Side-chain chemistry at a minibinder interface with endoribonuclease YbeY

A surface that mixes exposed hydrophobic groups with charged ones poses a double problem: a binder must cover the former while offering the latter partners that compensate for displaced water. The site examined here, on endoribonuclease YbeY from Alphaproteobacteria, was such a surface. All structures and outcomes were computed, with effects judged from the predicted interface, and none was confirmed by experiment.

Target sequence: MWVPSMKVNPPSGTVAADRPKTSVAAAEGAKLKIDVIVRSRRWRQGVARVTRLCAETARRAYVVAAGDDPDAQRRDAQVSIVLTSDRAVQALNRTFRGHDQATNVLSFPVAQAPAAAPAGCPLPPRLLGDVVIAFGTTAAEAAAAGKDLGDHLRHLIVHGILHVLGYDHQTEGDAAAMERLEATILACFGVSDPYASAAEHPA

Starting design, a 70-residue minibinder: MTPDERFVVEAIRFMGLRQAIRRLQQLGLSPEEYAEAQRILEASSDDDDDAAKEAFLQLLERVLRRRRQQ

In silico complex, binder last:
């Protein structure tokens, strides 16, 4: 299953307070393995400790969004975050969505089949999917919106992780629930609600 | 070719060998195919492992051929 890219809202007013430390453990004994693959040097040049930032953000999103999921409690899970170029994302977007243009993020969830291992094999890890993020588009959006690039990257990661977990925004109710969850997760990192400007910052 | 199969084919180019192998393991492999994929994954050092890449491509081809016959 493939999900669309995300729009960028203008920055809202300063709201968030720093959160204390976060739990790195997935729900109750099952763990999330996060593979961060940096395919463009510009990511390391543009965001300090970018791999750590991605892993911390993805783990928090997983804990908050999947903590009550029985599958998350039963199985280790895995997700990849690919930090790459506009050209690479454009090629993926063309191949899998039919659009020949760069976009900020693409999410490639894995359909969650019943948890059955082949005979004689351990139960496989729950591969959630892949989140692929374009540097140039992300940086341009952050700059245009007056947002810190790392903060904007965190938002795209949260958005992508929620999609690979099965959240969507096909209905107004689903979109609102997903946006509230994104804001809740981002607040843990002191990042302002990216959707507040649509409702409370119209001027 | 199904969209999931197509994604596995493209994944090595855009995401790397390890991610491609993990995606292959989601295609409903036989126990032998799954174990072979796991051995390639565990033996590979990183994306620059040409022997692991070749082993993966050969396994992928066999898996895709088997799935066509079904």
């Amino acid at each position: 299953m493939w999900v669309p890219s995300m729009k960028v809202n203008p920055p809202s007013g300063t709201v968030a307070a720093d959160r204390p430390k976060t739990s790195v453990a997935a729900a109750e004994g099952a763990k999330l393995k996060i593979d961060v693959i940096v395919r463009s040097r510009r990511w390391r040049q543009g965001v300090a400790r970018v791999t750590r930032l991605c892993a911390e953000t993805a783990r928090r999103a997983y804990v908050v969004a999947a903590g009550d999921d029985p599958d998350a409690q039963r199985r280790d899970a895995q997700v990849s975050i690919v930090l790459t170029s506009d050209r690479a994302v454009q090629a993926l977007n063309r191949t899998f969505r039919g659009h020949d243009q760069a976009t900020n993020v693409l999410s490639f969830p894995v359909a969650q089949a019943p948890a059955a291992a082949p005979a004689g094999c351990p139960l496989p890890p729950r591969l959630l999917g892949d989140v692929v993020i374009a540097f140039g588009t992300t940086a341009a959006e952050a700059a245009a919106a007056g947002k810190d690039l790392g903060d904007h990257l965190r938002h795209l990661i949260v958005h992508g992780i929620l999609h690979v977990l099965g959240y969507d925004h096909q209905t107004e109710g689903d979109a609102a629930a997903m946006e509230r969850l994104e804001a809740t997760i981002l607040a843990c990192f002191g990042v302002s609600d990216p959707y507040a400007s649509a409702a409370e910052h119209p001027a | 070719m199904t969209p999931d199969e197509r994604f596995v084919v493209e994944a090595i180019r855009f995401m790397g060998l390890r991610q491609a192998i993990r995606r292959l393991q989601q295609l409903g492999l036989s126990p032998e195919e799954y174990a072979e994929a796991q051995r390639i994954l565990e033996a590979s050092s990183d994306d620059d492992d040409d022997a692991a890449k070749e082993a993966f491509l050969q396994l992928l081809e066999r898996v895709l051929r088997r799935r066509r016959q079904q």

The binder's first helix lay against target A88, A91, L92 and F96 on a helix, and V82 and F108 on neighbouring strands. Its second helix met a more polar region containing target D35, Q78, S80 and D130. Each design was made from, and compared with, the best so far, called the working design. All substitutions were in the binder.

1. With R to S at position 22, the design ranked worse. On the binder's second helix, R22 had formed a salt bridge with target D35 and a hydrogen bond with Q78, despite lying near the positive K33. Serine only grazed target Q78 and L127, and was probably too short to join this polar network.

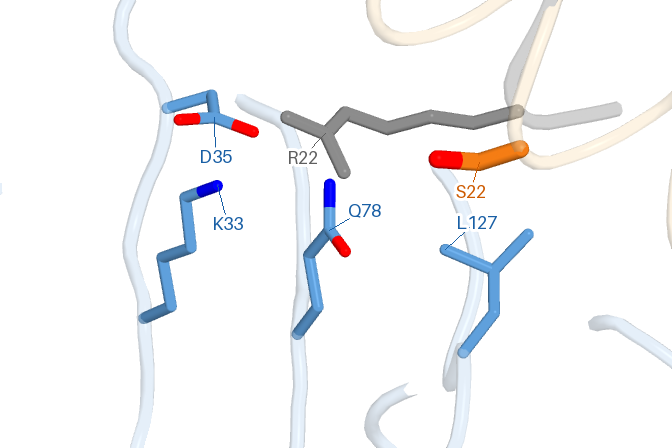
R to S at position 22 near target K33, D35, Q78 and L127, with the old side chain gray, the new one orange and target residues blue. Dashes in these pictures mark polar contacts in a single prediction; the text counts only contacts that most of the models share.

2. Combining R to I at position 13, R to N at 22, R to L at 23 and Q to L at 26 made the modelled interaction much weaker, with no reliable placement of the binder. Binder R23 had paired with target D130 and hydrogen-bonded to the F108 backbone. Leucine could do neither, although the other substitutions may have shared responsibility.

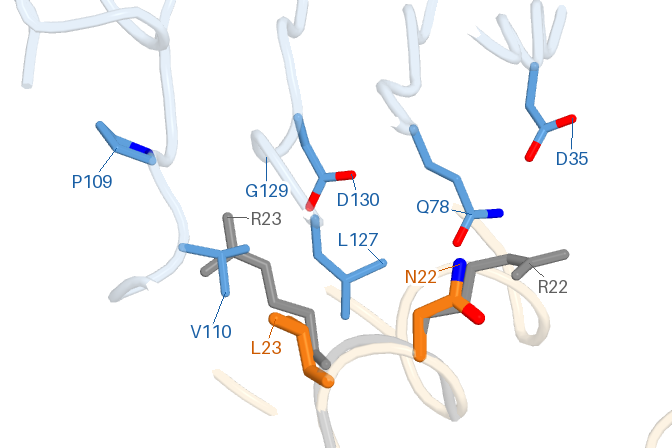
R to L at position 23 and R to N at 22, with target D35, Q78, V110, L127 and D130.

3. A design carrying F to M at position 7, F to L at 14, M to N at 15 and R to Q at 23 underperformed severely in silico. Its binding arrangement was uncertain. The original first-helix residues had covered target L92, V82, F96 and F108, so a loss of hydrophobic surface was one plausible cause among several.

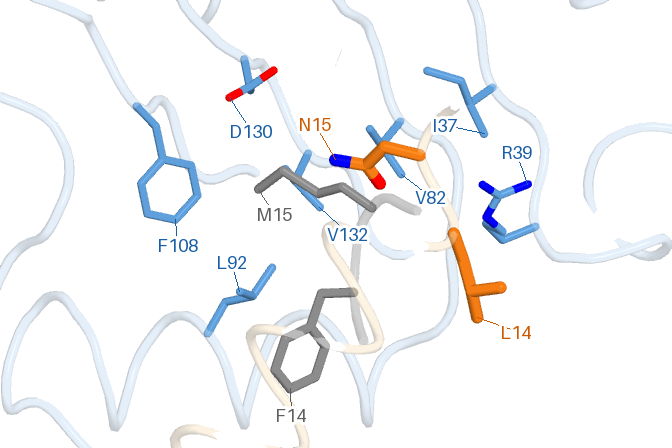
M to N at position 15 and F to L at 14, with target V82, L92, F108 and V132.

4. Pairing F to M at position 7 with M to W at 15 ranked far worse. Binder M7 still met target F96 and F108, while W15 added contacts with L92 and V132 and a backbone hydrogen bond to R39. However, binder F14, Q19 and R23 lost touch with target A88, S80 and V110, respectively. The bulky indole may have displaced its neighbours, but it was not tested alone.

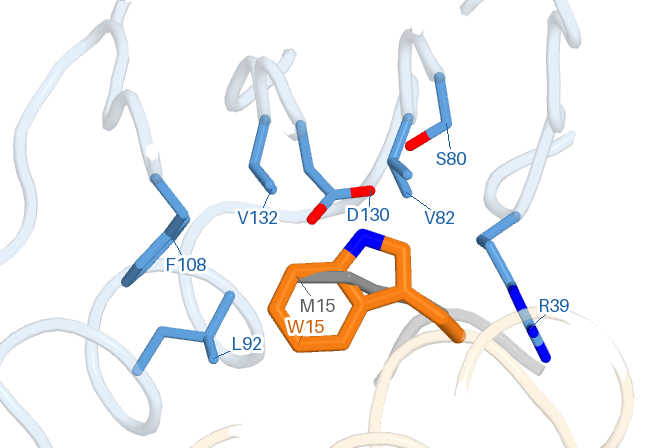
M to W at position 15, with target R39, V82, L92, F108, D130 and V132.

5. After M to S at position 15 and R to N at 23, the modelled interaction became much weaker, and no dependable complex emerged. Both replacements were short and polar. They probably left target V82 and F108 less covered and removed the charge pairing with D130.

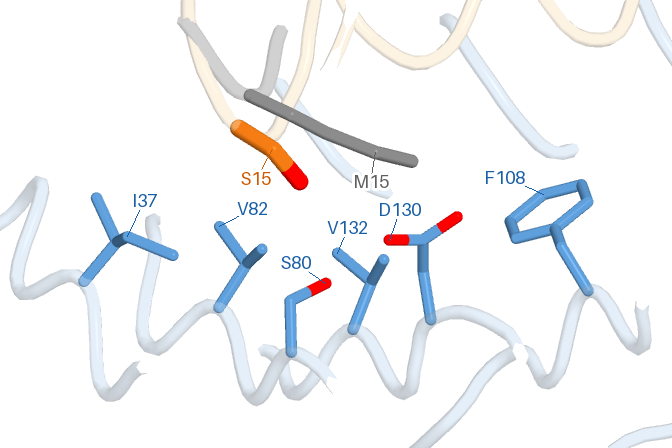
M to S at position 15, laid onto the earlier design's pose, with target V82, F108, D130 and V132.

6. The set R to E at position 6, M to W at 15, R to W at 22 and P to H at 31 also ranked far worse. The binder could not be placed with confidence. Tryptophan at 22 could not reproduce the salt bridge to target D35, and crowding at 15 was again possible, but the effects were inseparable.

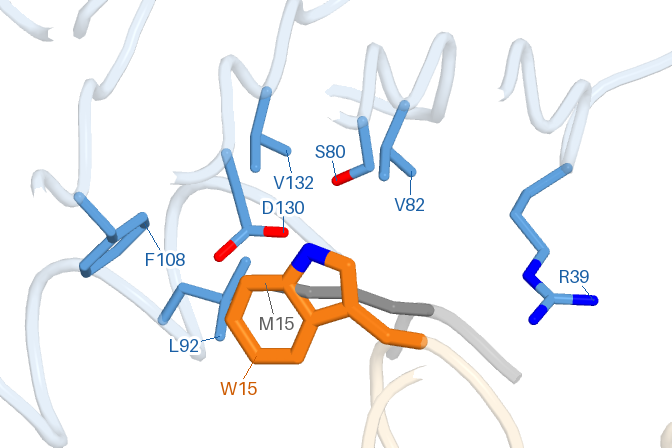
M to W at position 15, shown among target V82, L92, F108 and V132.

7. The single substitution F to Y at position 7 outperformed the working design in silico. Tyrosine retained the ring contacts with target F96 and F108 and added a hydrogen bond to D130. Its hydroxyl apparently suited this boundary between aromatic and acidic surface, even though binder F14 and Q19 lost contact with target A91 and S80. Y7 was carried forward.

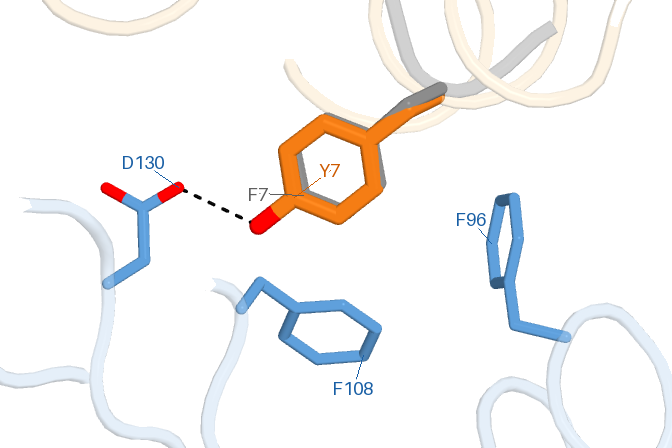
F to Y at position 7, with target F96, F108 and D130.

8. Together, Q to V at position 19 and R to E at 22 made the modelled interaction stronger. Binder V19 gave up a hydrogen bond to target D35 and only brushed the sheet. Binder E22 hydrogen-bonded to target Q78 and S80, but faced D35 with the same charge. Meanwhile, binder E10, F14 and M15 gained contacts with target T95, A91 and L92, respectively. Better seating of the first helix may have outweighed the repulsion, and both substitutions were kept.

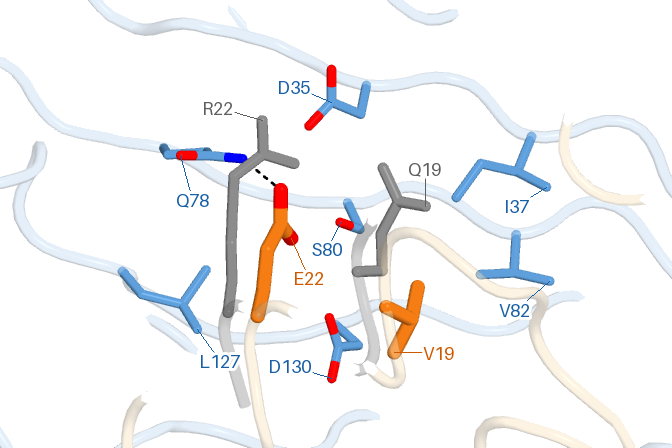
R to E at position 22 and Q to V at 19, with target D35, I37, Q78 and S80.

9. Introducing Y to M at position 7, F to H at 14, E to F at 22 and D to Y at 48 gave a design that ranked far worse. The hydrogen bonds to target D130 from position 7, and to Q78 and S80 from 22, disappeared. So did the salt bridge between binder loop residue D48 and target R39, while binder H14 no longer reached target A88. New backbone hydrogen bonds involving target R39 apparently could not compensate.

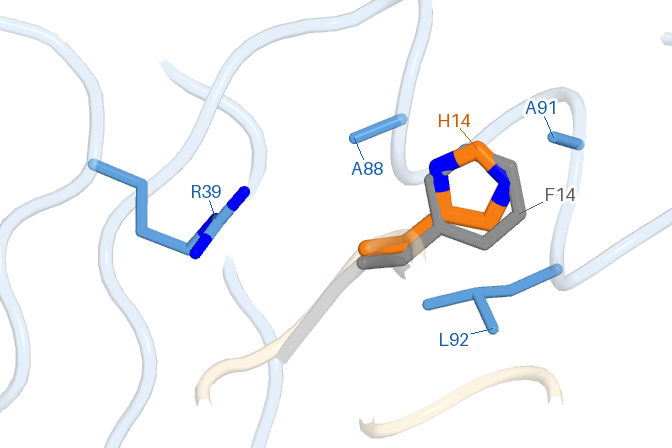
F to H at position 14, with target R39, A88, A91 and L92.

10. With P to K at position 3, E to K at 22, R to Q at 23 and Q to E at 26, the ranking was essentially unchanged. Binder K22 formed a salt bridge with target D35. Binder Q23 kept a hydrogen bond to target D130, but lost the charge pairing and the contacts with F108 and V110. Gain and loss may have cancelled, since contacts at positions 3 and 26 stayed the same. None was retained.

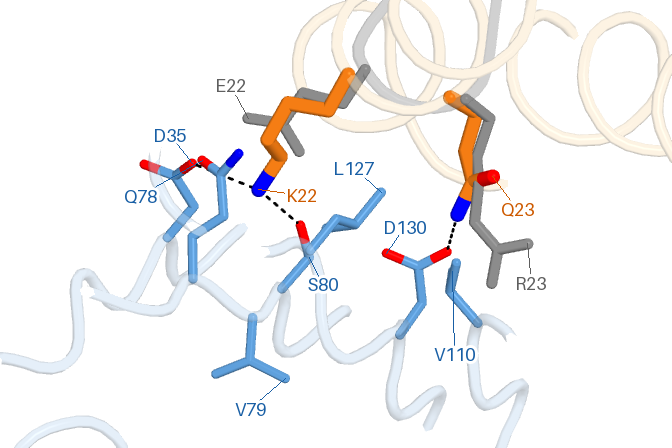
E to K at position 22 and R to Q at 23, with target D35, Q78, S80 and D130.

11. The combination of F to Q at position 14, M to L at 15, E to R at 22 and Q to A at 25 ranked better. Binder Q14 still lay against target A88, A91 and L92 and gained a backbone hydrogen bond to R39. Binder L15 kept target V82, L92 and V132 but released F108. Restoring binder R22 replaced repulsion from target D35 with a salt bridge, while position 25 made no lasting contact. No single substitution could be credited, and all entered the working design.

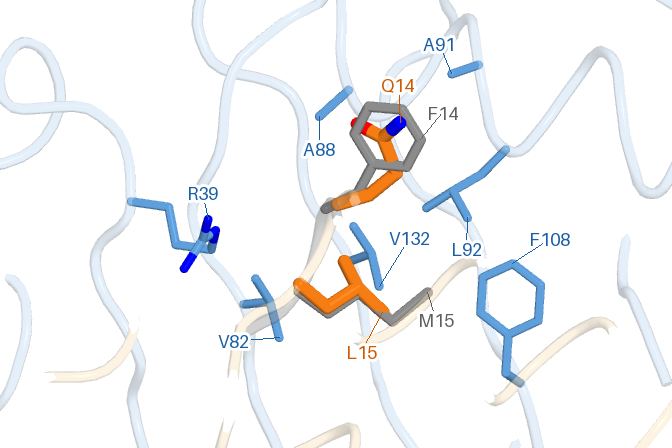
F to Q at position 14 and M to L at 15, with target R39, V82, A88, L92 and V132.

12. Substituting R to V at position 23, Q to Y at 26, D to N at 47 and D to L at 48 made the modelled interaction much weaker, leaving the binder's position unresolved. The design lacked both the arginine that had paired with target D130 and the loop aspartates that had paired with target R39. Either loss could have mattered.

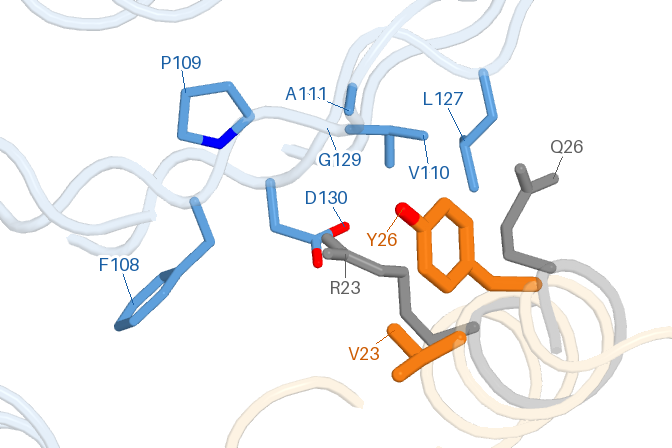
R to V at position 23 and Q to Y at 26, laid onto the earlier design's pose, with target F108, V110, L127 and D130.

13. On its own, R to E at position 23 underperformed by a wide margin in silico. Glutamate lost the contacts with target V110 and the F108 backbone and set a negative charge beside D130. The salt bridge from binder R18 to target D35 also vanished. Given that glutamine had been tolerated in design 10, repulsion probably added to the cost of losing arginine.

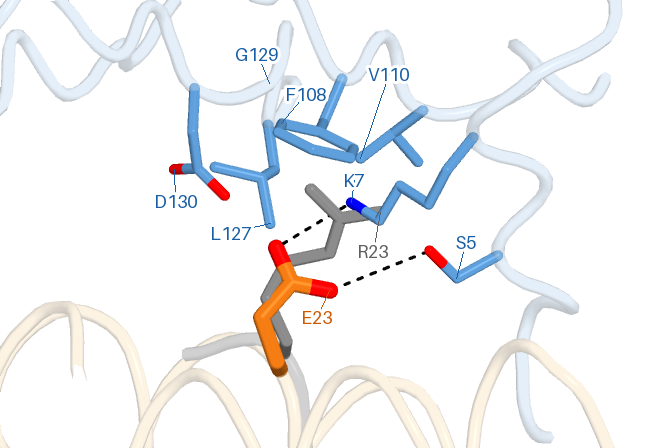
R to E at position 23, with target F108, V110, L127 and D130.

14. A design with R to K at position 6, E to D at 10, Q to K at 14 and R to Q at 23 ranked far worse and yielded no trustworthy arrangement. Binder R6 and E10 had rested against target T95 and F96, so preserving charge while shortening them may have spoiled the fit. Binder K14 also brought a charge to a position that had faced nonpolar residues. The causes could not be separated.

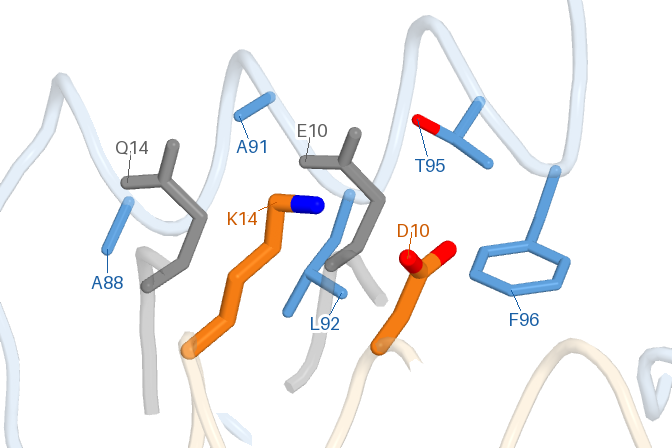
Q to K at position 14 and E to D at 10, with target A88, A91, L92, T95 and F96.

15. Upon R to L at position 6, G to E at 16, R to H at 22 and R to Y at 23, the modelled interaction grew much weaker. The binder adopted a different pose, with its Y23 against target F96 and F108 and its L6 making no stable contact. The salt bridges from positions 22 and 23 to target D35 and D130 were gone, suggesting that they had helped to orient the second helix.

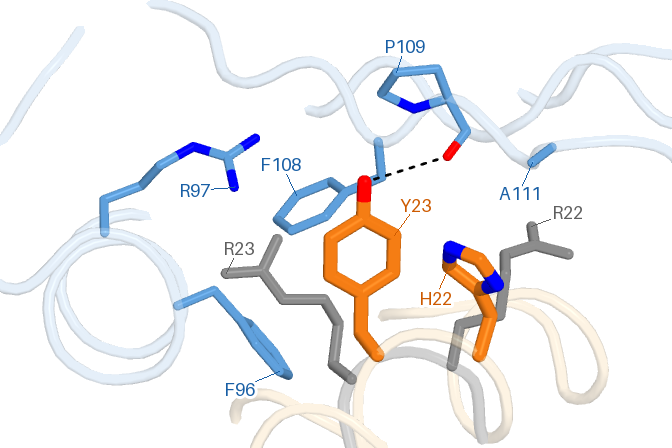
R to Y at position 23 and R to H at 22, with the old binder laid onto the new pose near target F96, F108 and P109.

16. The reversion Y to F at position 7 ranked about the same. Phenylalanine kept the contacts with target F96 and F108 but lost the hydrogen bond to D130, and binder R22 lost its bond to target S80. The hydroxyl therefore seemed less valuable here than in design 7, for reasons the contacts did not reveal. Y7 was retained.

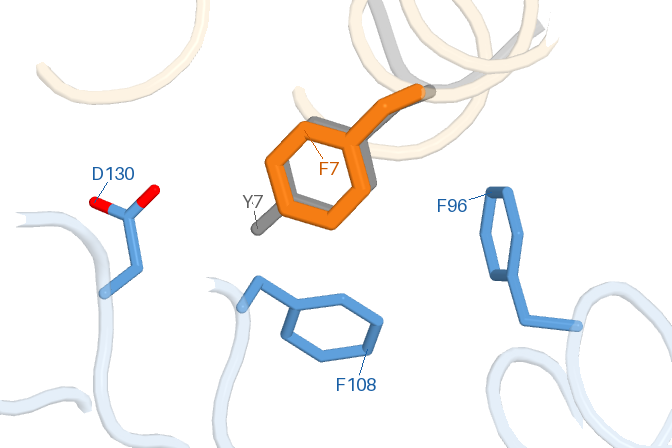
Y to F at position 7, shown beside target F96, F108 and D130.

Design 11 was the best overall, ranking far better than the start and having a confidently predicted interface. It carried Y7, Q14, L15, V19 and A25, with the original R22 restored.

Final sequence: MTPDERYVVEAIRQLGLRVAIRRLAQLGLSPEEYAEAQRILEASSDDDDDAAKEAFLQLLERVLRRRRQQ

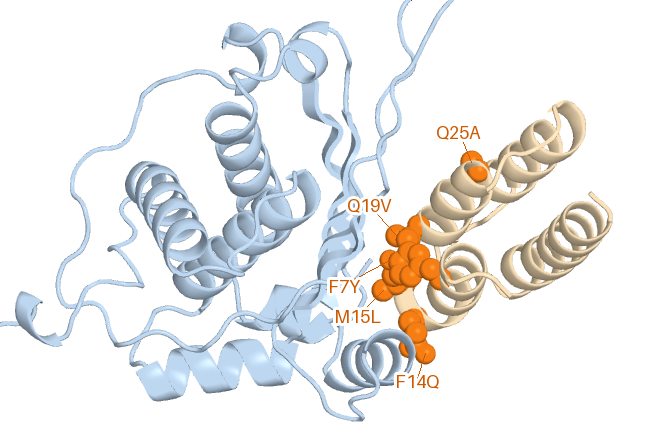
The whole final complex, with the target pale blue, the binder pale orange and side chains that differ from the start as orange spheres.

On the first helix, the predictions favored an aromatic ring at binder position 7 against target F96 and F108, with a hydroxyl for D130 helping in one background. They favored a medium-sized hydrophobic residue at 15, over target V82 and V132, and accepted glutamine or phenylalanine at 14, over A88, A91 and L92. The long binder side chains R6 and E10 covered target T95 and F96.

On the second helix, the predictions favored arginine at 23, facing target D130 and the F108 backbone, and a long polar residue at 22 able to reach target Q78 or S80. In the best design, binder R18 and R22 paired with target D35, and binder D47 and D48 with target R39, although R18 and the aspartates were never varied alone. The clearest things to avoid were a negative charge at 23 and a residue as short as serine at 22. Tryptophan or small polar residues at 15 also accompanied poor predictions, though only in combination with other substitutions.